A glutamine sits in the middle of a largely helical surface on the DUF4142 domain-containing protein from Methylobacterium, its polar amide surrounded by leucine, isoleucine, alanine and phenylalanine side chains. This surface is the target for a minibinder of 64 residues in three helices. Every complex described here is a computed model, and every binding outcome is a prediction drawn from those models, not a measurement.

Target sequence: MTPRLCCSFSFWPLTRCVLGVSPLLICATPPASFAQPAQLAAKDGSTKALDAATFIRLAHSSAAVQARAAELAATRDTRSEAKVYAHRMVEFRREQLSRLEAAARDEKVDIPKQLEMEHRAIFENLEPLDHLELTRRYAEFQVQALEQEIEIYDRAAKAADERMRRLAAEISPDLRRYLDEARAIQIASRP

Starting binder sequence: MSEIKEEDLKEVFRIIEEKIERGEISDEDIEAFWRLFMFLNLSPSVSDEAKERGRRVWRRILRS

The two are predicted to dock like this:
């Protein structure tokens, strides 16, 4: 038996993930009259622009983690509706990733491999579950993750960048259909 | 399975909410919060209240 273990979710340094946003602000509790947030944020009454590089990286990260979760659900002993859904999701995400990777090359966006730690932590939360709990948690994850993903694409649909608008128009309808299916599976998986 | 401390989460949310109000959200902050939020969705130890706050913060990030 190998203990390579610390592979489990438990040794993931929570503090580092939590503080990846700026740990030094803890020390500097409201310094901040120097910051003028109202002047910078107020210009776009509807939405703040999300630039193409940020969109591509977020969308790729979401698609990649969901492809790996779908592969787990498709190959394990999940209930049949979830398994059929997961097989379709694997194929959908393969195509989506291909489009995002082409966009990253065209925009010269670097997609960092380090996202693998977050993806692995997600797998480690799903992988040890037995088949009934795996089905339920996969469906729960799908609903939450698709809602989060769709918000990125809704922002891209309003972007000045035409490539972002085109990707959103091509991909978002499929995401919404999958969200409806995931919600149905979640309901059917309740005890 | 390791657990996330609610105190740490509340502090992270407060820090991000303050940055949103000040217009100081960077692309690195967006990417870091995305990773945290995806993890929160899977964690059984995170309360529904904290997950809902994370959703509200995320929507504010995207709208601000």
């Amino acid at each position: 038996m190998t203990p390579r273990l610390c592979c489990s979710f438990s040794f993931w340094p929570l503090t580092r993930c939590v503080l990846g946003v700026s740990p030094l602000l803890i020390c500097a509790t409201p310094p901040a009259s120097f910051a003028q947030p109202a002047q910078l944020a107020a210009k776009d009454g509807s939405t703040k622009a999300l630039d193409a590089a940020t969109f591509i990286r977020l969308a790729h990260s979401s698609a990649a983690v969901q492809a790996r979760a779908a592969e787990l659900a498709a190959t394990r002993d999940t209930r049949s509706e979830a398994k059929v859904y997961a097989h379709r999701m694997v194929e959908f995400r393969r195509e989506q990733l291909s489009r995002l990777e082409a966009a990253a090359r065209d925009e010269k966006v670097d997609i960092p491999k380090q996202l693998e730690m977050e993806h692995r932590a997600i797998f480690e939360n799903l992988e040890p579950l037995d088949h009934l709990e795996l089905t339920r948690r996969y469906a729960e994850f799908q609903v939450q993750a698709l809602e989060q993903e769709i918000e990125i694409y809704d922002r891209a649909a309003k972007a000045a960048d035409e490539r972002m608008r085109r990707l959103a128009a091509e991909i978002s309808p499929d995401l919404r259909r999958y969200l409806d299916e995931a919600r149905a599976i979640q309901i059917a998986s309740r005890p | 399975m390791s657990e996330i401390k609610e105190e740490d989460l509340k502090e992270v949310f407060r820090i991000i909410e303050e940055k949103i109000e000040r217009g100081e959200i960077s692309d690195e902050d967006i990417e870091a919060f995305w990773r945290l939020f995806m993890f929160l969705n899977l964690s059984p130890s995170v309360s529904d209240e904290a997950k809902e706050r994370g959703r509200r913060v995320w929507r504010r990030i995207l709208r601000s």

The glutamine is target Gln148. The starting binder, which is the first running best, meets it with Trp34, Phe37 and Asn41 from helix 2 and Trp58 from helix 3.

## Design 1

Binder Arg35, in helix 2, rests against target Leu115 near the like charge of Arg57, while binder Ile61, in helix 3, grazes target Arg155. Is predicted binding diminished with lysine in place of Arg35 and glutamate in place of Ile61?

Prediction: Yes, diminished. The binder cannot be placed reliably on the target, so contacts cannot show which substitution is responsible. Neither is kept.

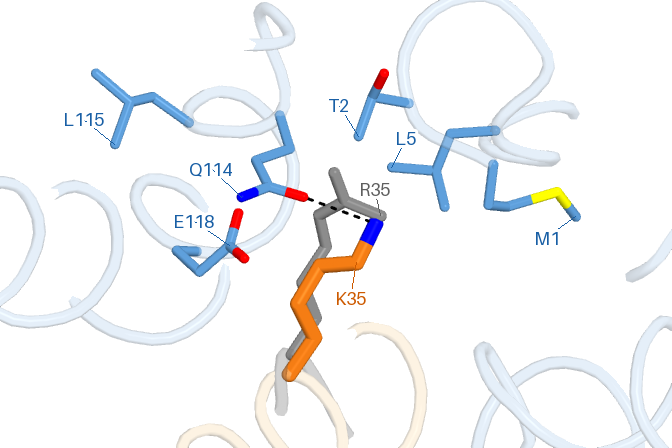
Lysine (orange) in place of Arg35 (gray), with target residues including Gln114, Leu115 and Glu118 in blue. Only one of the repeated predictions is pictured each time, with dashes for its possible hydrogen bonds; the discussion ignores those that don't recur across predictions.

## Design 2

Binder Ile15, in helix 1, brushes target Ser22 and Leu25, and binder Ala32, in helix 2, brushes target Val21. Does a design with methionine in place of Ile15 and isoleucine in place of Ala32 lose affinity?

Prediction: No, modelled affinity is preserved. Neither new side chain holds a contact, suggesting that both positions are peripheral. The binder shifts, trading a few contacts elsewhere, and the running best is unchanged.

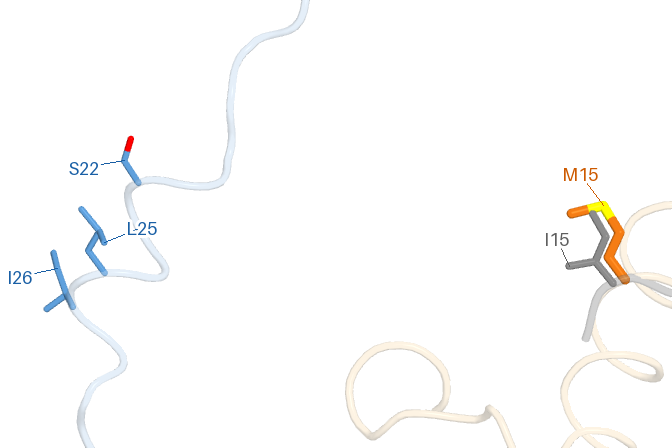
Methionine in place of Ile15, with target Ser22, Leu25 and Ile26.

## Design 3

Binder Asn41 lies against target Gln144 and hydrogen-bonds to Gln148, while binder Leu62, in helix 3, touches target Glu151 and Arg155. With phenylalanine in place of Asn41 and methionine in place of Leu62, would you expect a stronger or weaker binder?

Prediction: Far stronger in the model, and this becomes the running best. Phe41 covers target Gln144 and Gln148, Met62 reaches target Glu151 and Ile152, and in the shifted pose binder Trp58 hydrogen-bonds to the backbone of target Gln148. Burying more nonpolar surface probably helps, though neither substitution can be credited alone.

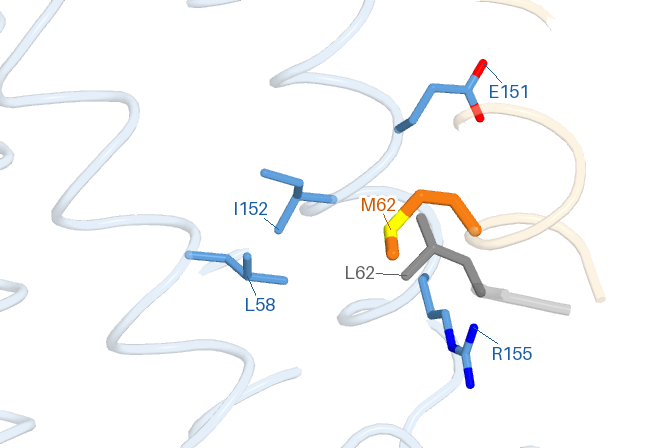
Methionine in place of Leu62, with target Leu58, Glu151, Ile152 and Arg155.

## Design 4

Binder Glu31, in helix 2, touches target Thr54 and forms a salt bridge with Arg57; the binder's terminal Ser64 skims target Arg155. Is tyrosine in place of Glu31, with glutamine in place of Ser64, a gain, a loss or neutral for binding?

Prediction: Neutral, and neither is kept. Tyr31 lies against target Arg57 and Leu58 and hydrogen-bonds to Glu116, which may offset the lost salt bridge. Gln64 stays at the fringe.

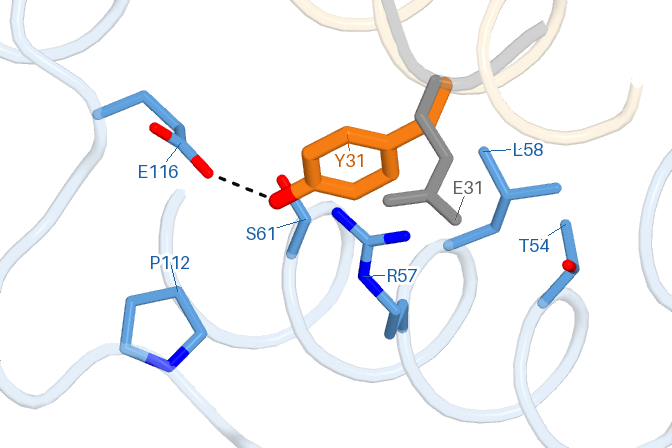
Tyrosine in place of Glu31, with target Thr54, Arg57, Leu58 and Glu116.

## Design 5

Binder Asp29, in helix 2, has no lasting target contact, and binder Met62 sits against target Glu151 and Ile152. Is binding diminished with tyrosine in place of Asp29 and alanine in place of Met62?

Prediction: Yes, computed binding is greatly diminished, and both are dropped. No dependable arrangement of the complex emerges. Alanine is plausibly too short to reach target Ile152, but an effect of Tyr29 cannot be excluded.

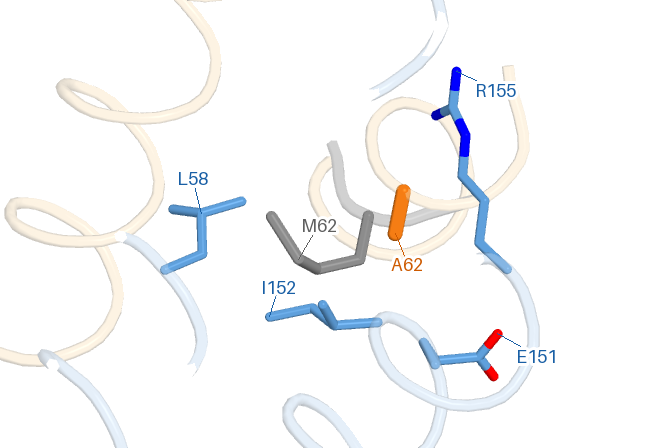
Alanine in place of Met62, with target Leu58, Glu151, Ile152 and Arg155.

## Design 6

Binder Glu31 pairs with target Arg57 and touches Thr54. Does the design lose affinity with leucine in place of Glu31?

Prediction: No, predicted affinity is preserved. Leu31 leans on target Arg57 and Leu58. As with tyrosine, nonpolar contact seems able to stand in for the charge pair. The running best keeps Glu31.

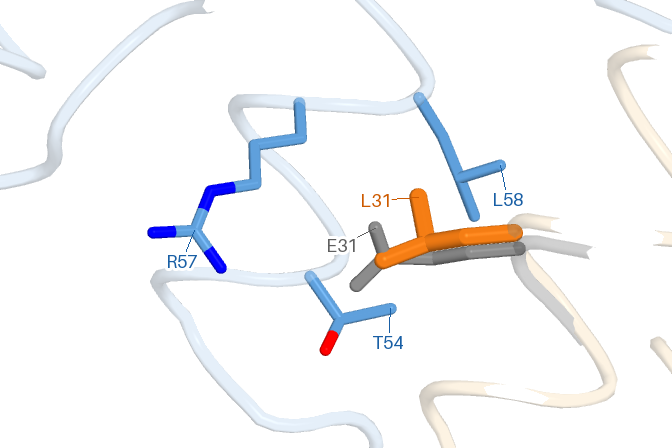
Leucine in place of Glu31, with target Thr54, Arg57 and Leu58.

## Design 7

Binder Lys19, in helix 1, makes no consistent contact. Binder Leu42, in helix 2, nestles among target Ala121, Asn125, Leu126 and Phe141, with a backbone hydrogen bond to Arg137. Would arginine in place of Lys19 and alanine in place of Leu42 make a stronger or weaker binder?

Prediction: Weaker in the model, so neither is kept. Ala42 touches target Ala121 and Ile122 and makes a backbone hydrogen bond to Asn125, but misses Leu126 and Phe141. Arg19 only grazes target Gly20. An underfilled hydrophobic patch is the likelier cause, although the substitutions are not separated.

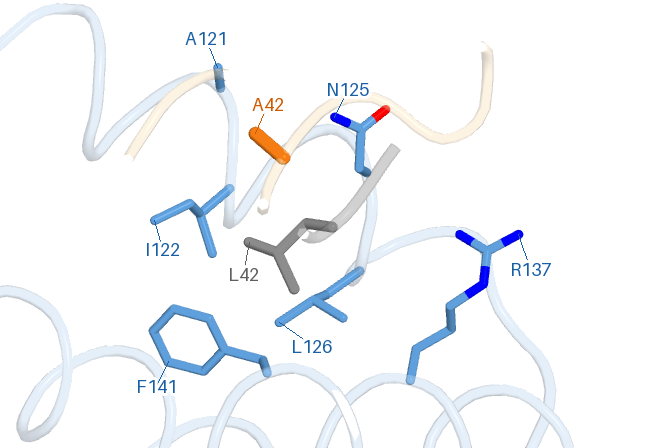
Alanine in place of Leu42, with target Ala121, Ile122, Asn125, Leu126 and Phe141.

## Design 8

Binder Asp27, in helix 2, hydrogen-bonds to target Thr54 near the negatively charged Asp51, and binder Phe41 covers target Gln144 and Gln148. How would you label phenylalanine in place of Asp27 with leucine in place of Phe41: gain, loss or neutral?

Prediction: Neutral, and the running best stands. Phe27 spreads over target Ser46, Thr47, Ala49, Leu50, Asp51 and Thr54, while Leu41 touches target Phe141 and Gln144 but leaves Gln148. The two effects may cancel, or both may be small.

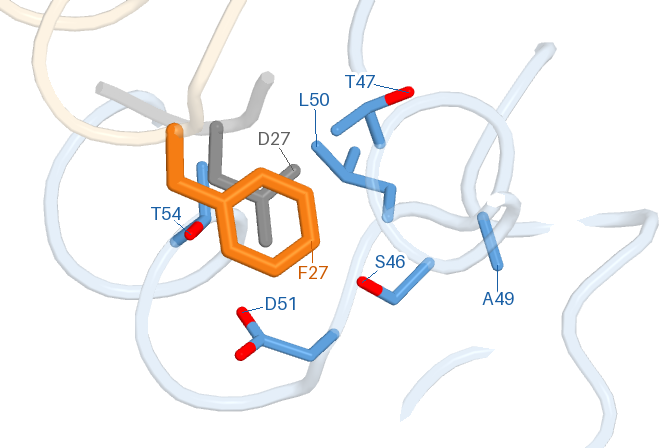
Phenylalanine in place of Asp27, with target Ser46, Thr47, Ala49, Leu50, Asp51 and Thr54.

## Design 9

Binder Phe37 rests on target Gln148. Binder Trp58 spans target Leu58, Gln148, Glu151 and Ile152 and hydrogen-bonds to the glutamine's backbone. Is binding diminished with serine in place of Phe37 and asparagine in place of Trp58?

Prediction: Yes, modelled binding is diminished, and both aromatics stay. Ser37 hardly reaches target Gln148, and Asn58 touches only that residue. Small polar groups probably cannot replace the broad ring surfaces, though each position's share is unknown.

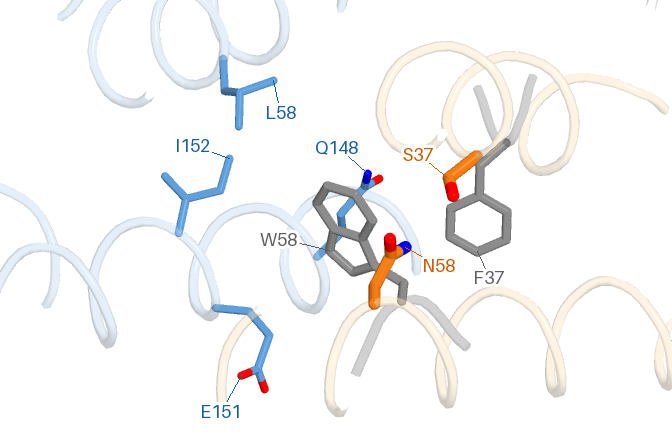
Asparagine in place of Trp58 and serine in place of Phe37, with target Leu58, Gln148, Glu151 and Ile152.

## Design 10

Binder Arg59, in helix 3, lies alongside target Glu151. Does lysine in place of Arg59 cost affinity?

Prediction: No, affinity is expected to hold. Lys59 meets the same glutamate, so either long, positive side chain appears to serve. Arg59 is retained.

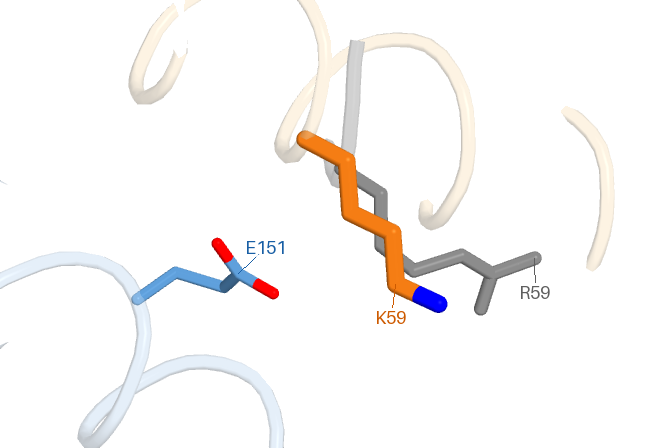
Lysine in place of Arg59, with target Glu151.

## Design 11

Binder Trp34 presses against target Leu58, Ser61 and Ser62, hydrogen-bonding to Ser61. With histidine in place of Trp34, would you call the result a stronger or weaker binder?

Prediction: Stronger as computed, making this the running best. His34 touches the same residues and also target Gln148. The pose adjusts, bringing binder Phe41 onto target Phe141 and Ala145. A smaller, more polar ring may suit this serine-lined spot and let helix 2 settle more closely.

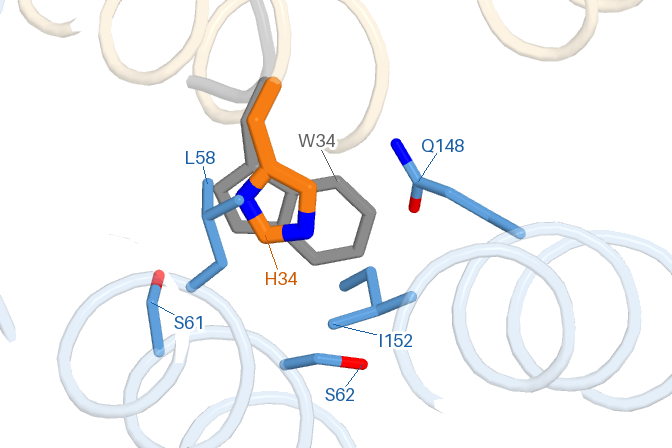
Histidine in place of Trp34, with the old binder overlaid on the new pose, beside target Leu58, Ser61, Ser62 and Gln148.

## Design 12

Binder Asp8, in helix 1, has no regular partner on the target. Is serine in place of Asp8 a gain, a loss or neutral for binding?

Prediction: Neutral. The pose moves, but Ser8 also finds no partner, which probably explains the indifference. Asp8 stays.

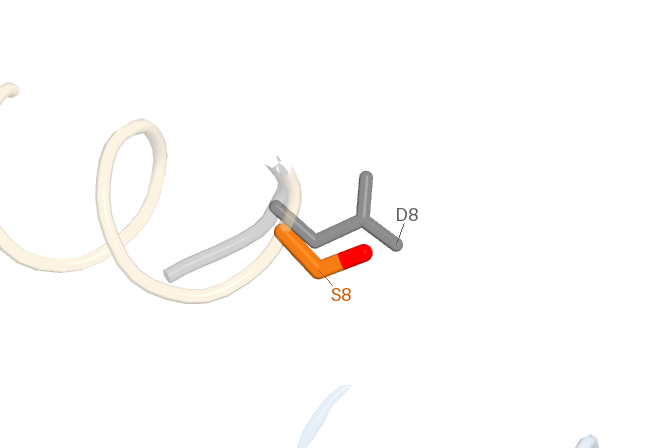
Serine in place of Asp8, with the old binder overlaid on the new pose and no target residue near enough to draw.

## Design 13

Binder Pro44, in the loop after helix 2, lightly touches target Asn125 and Arg137. Is binding diminished with arginine in place of Pro44?

Prediction: No, predicted binding is about the same. Arg44 lies against target Arg137, where any benefit from added contact may be offset by their like charges. Pro44 is retained.

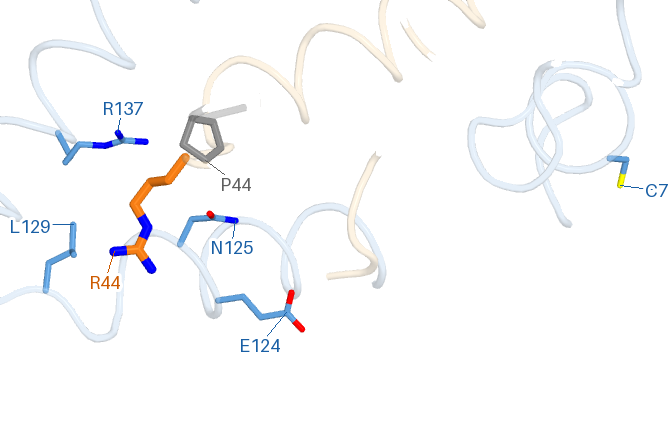
Arginine in place of Pro44, with target Glu124, Asn125, Leu129 and Arg137.

## Design 14

Binder Ile30, in helix 2, contacts target Leu58. Does a design with valine in place of Ile30 lose affinity?

Prediction: No, computed affinity is preserved. Val30 still reaches that leucine, so the extra carbon seems dispensable. A shift also pairs binder Lys51 with target Glu140, without net benefit. The running best keeps Ile30.

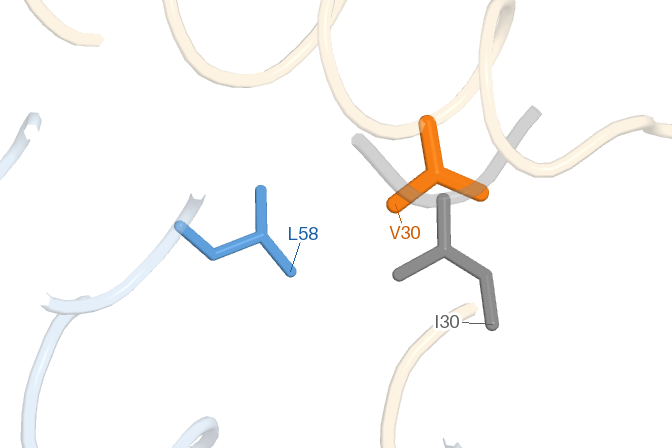
Valine in place of Ile30, with target Leu58.

## Design 15

Binder Asp27 hydrogen-bonds to target Thr54 near Asp51, and binder Phe41 now contacts target Phe141, Gln144, Ala145 and Gln148. Would glutamate in place of Asp27 and lysine in place of Phe41 give a stronger or weaker binder?

Prediction: Stronger in the model, and both enter the running best. Lys41 keeps the ring's partners and adds a hydrogen bond to target Gln148, to which binder His34 now also hydrogen-bonds. Glu27 touches target Thr54 without the hydrogen bond. Lysine may combine packing through its hydrocarbon stem with bonding at its tip, though this pair alone cannot assign credit.

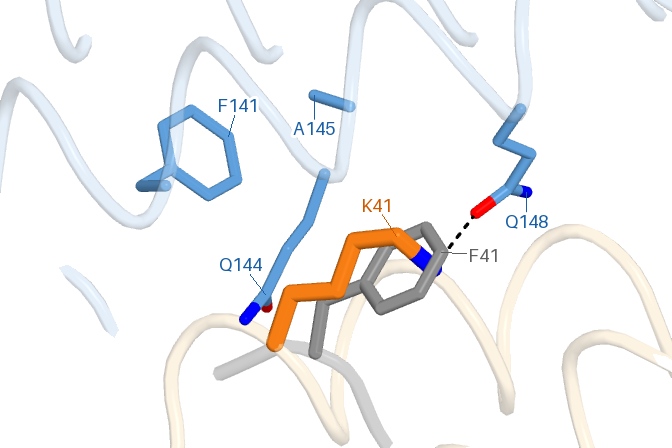
Lysine in place of Phe41, with target Phe141, Gln144, Ala145 and Gln148.

## Design 16

Binder Glu27 rests on target Thr54, close to Asp51. Would you label aspartate in place of Glu27 a gain, a loss or neutral for binding?

Prediction: Neutral, so Glu27 stays. Asp27 recovers the hydrogen bond to target Thr54 and remains near the like charge. Because this reversal leaves Lys41 intact, it points to the lysine as the source of the predicted gain in design 15.

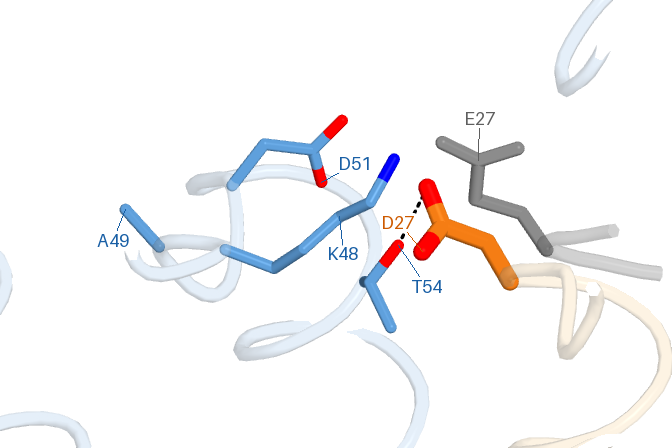
Aspartate in place of Glu27, with target Lys48, Ala49, Asp51 and Thr54.

## Design 17

Binder Met38, in helix 2, extends among target Ser62, Val65, Phe141 and Ala145. Is binding diminished with isoleucine in place of Met38?

Prediction: Yes, modelled binding is diminished, and Met38 stays. Ile38 reaches only target Val65, and the shifted binder loses the hydrogen bonds from its His34 to target Gln148. The shorter, branched side chain probably cannot follow methionine's flexible path into this pocket.

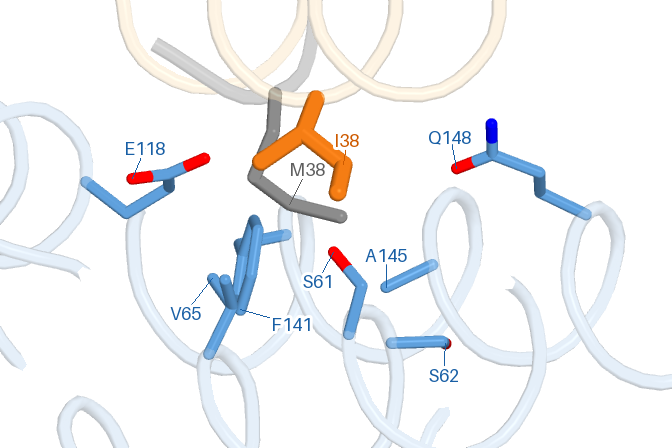
Isoleucine in place of Met38, with target Ser62, Val65, Phe141, Ala145 and Gln148.

## The overall best

Design 15 is the overall best and is predicted to bind far better than the start. It carries glutamate in place of Asp27, histidine in place of Trp34, lysine in place of Asn41 and methionine in place of Leu62, and its interface is modelled with confidence.

Final binder sequence: MSEIKEEDLKEVFRIIEEKIERGEISEEDIEAFHRLFMFLKLSPSVSDEAKERGRRVWRRIMRS

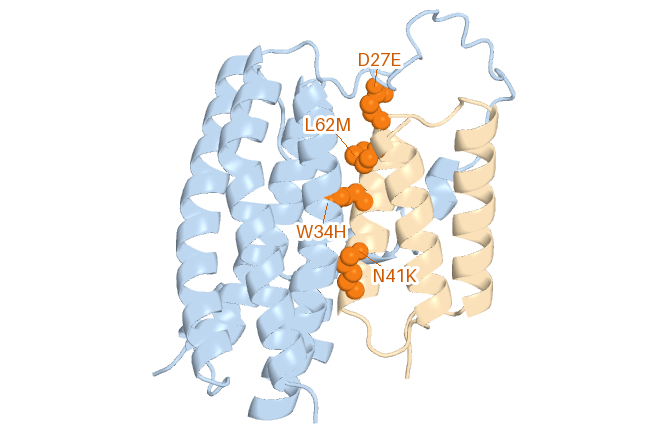
The whole final complex, with the target pale blue, the binder pale orange and side chains that differ from the start as orange spheres.

## What this target wants

The predictions favor a binder that surrounds target Gln148 with both packing and hydrogen bonds. On binder helix 2, they prefer compact histidine to tryptophan at position 34, flexible methionine to isoleucine at 38, and lysine to phenylalanine at 41. Paired substitutions suggest, less directly, keeping aromatic rings at binder positions 37 and 58, leucine at 42 against target Phe141, and methionine at 62 against target Ile152. Shrinking these to alanine, serine or asparagine is best avoided, as is combining Lys35 with Glu61.

Binder positions 27, 30, 31, 44 and 59, like the helix 1 positions 8 and 15, tolerate the alternatives tried. Extra contacts at the rim bring no evident gain, so the predictions favor refining the fit around the central glutamine.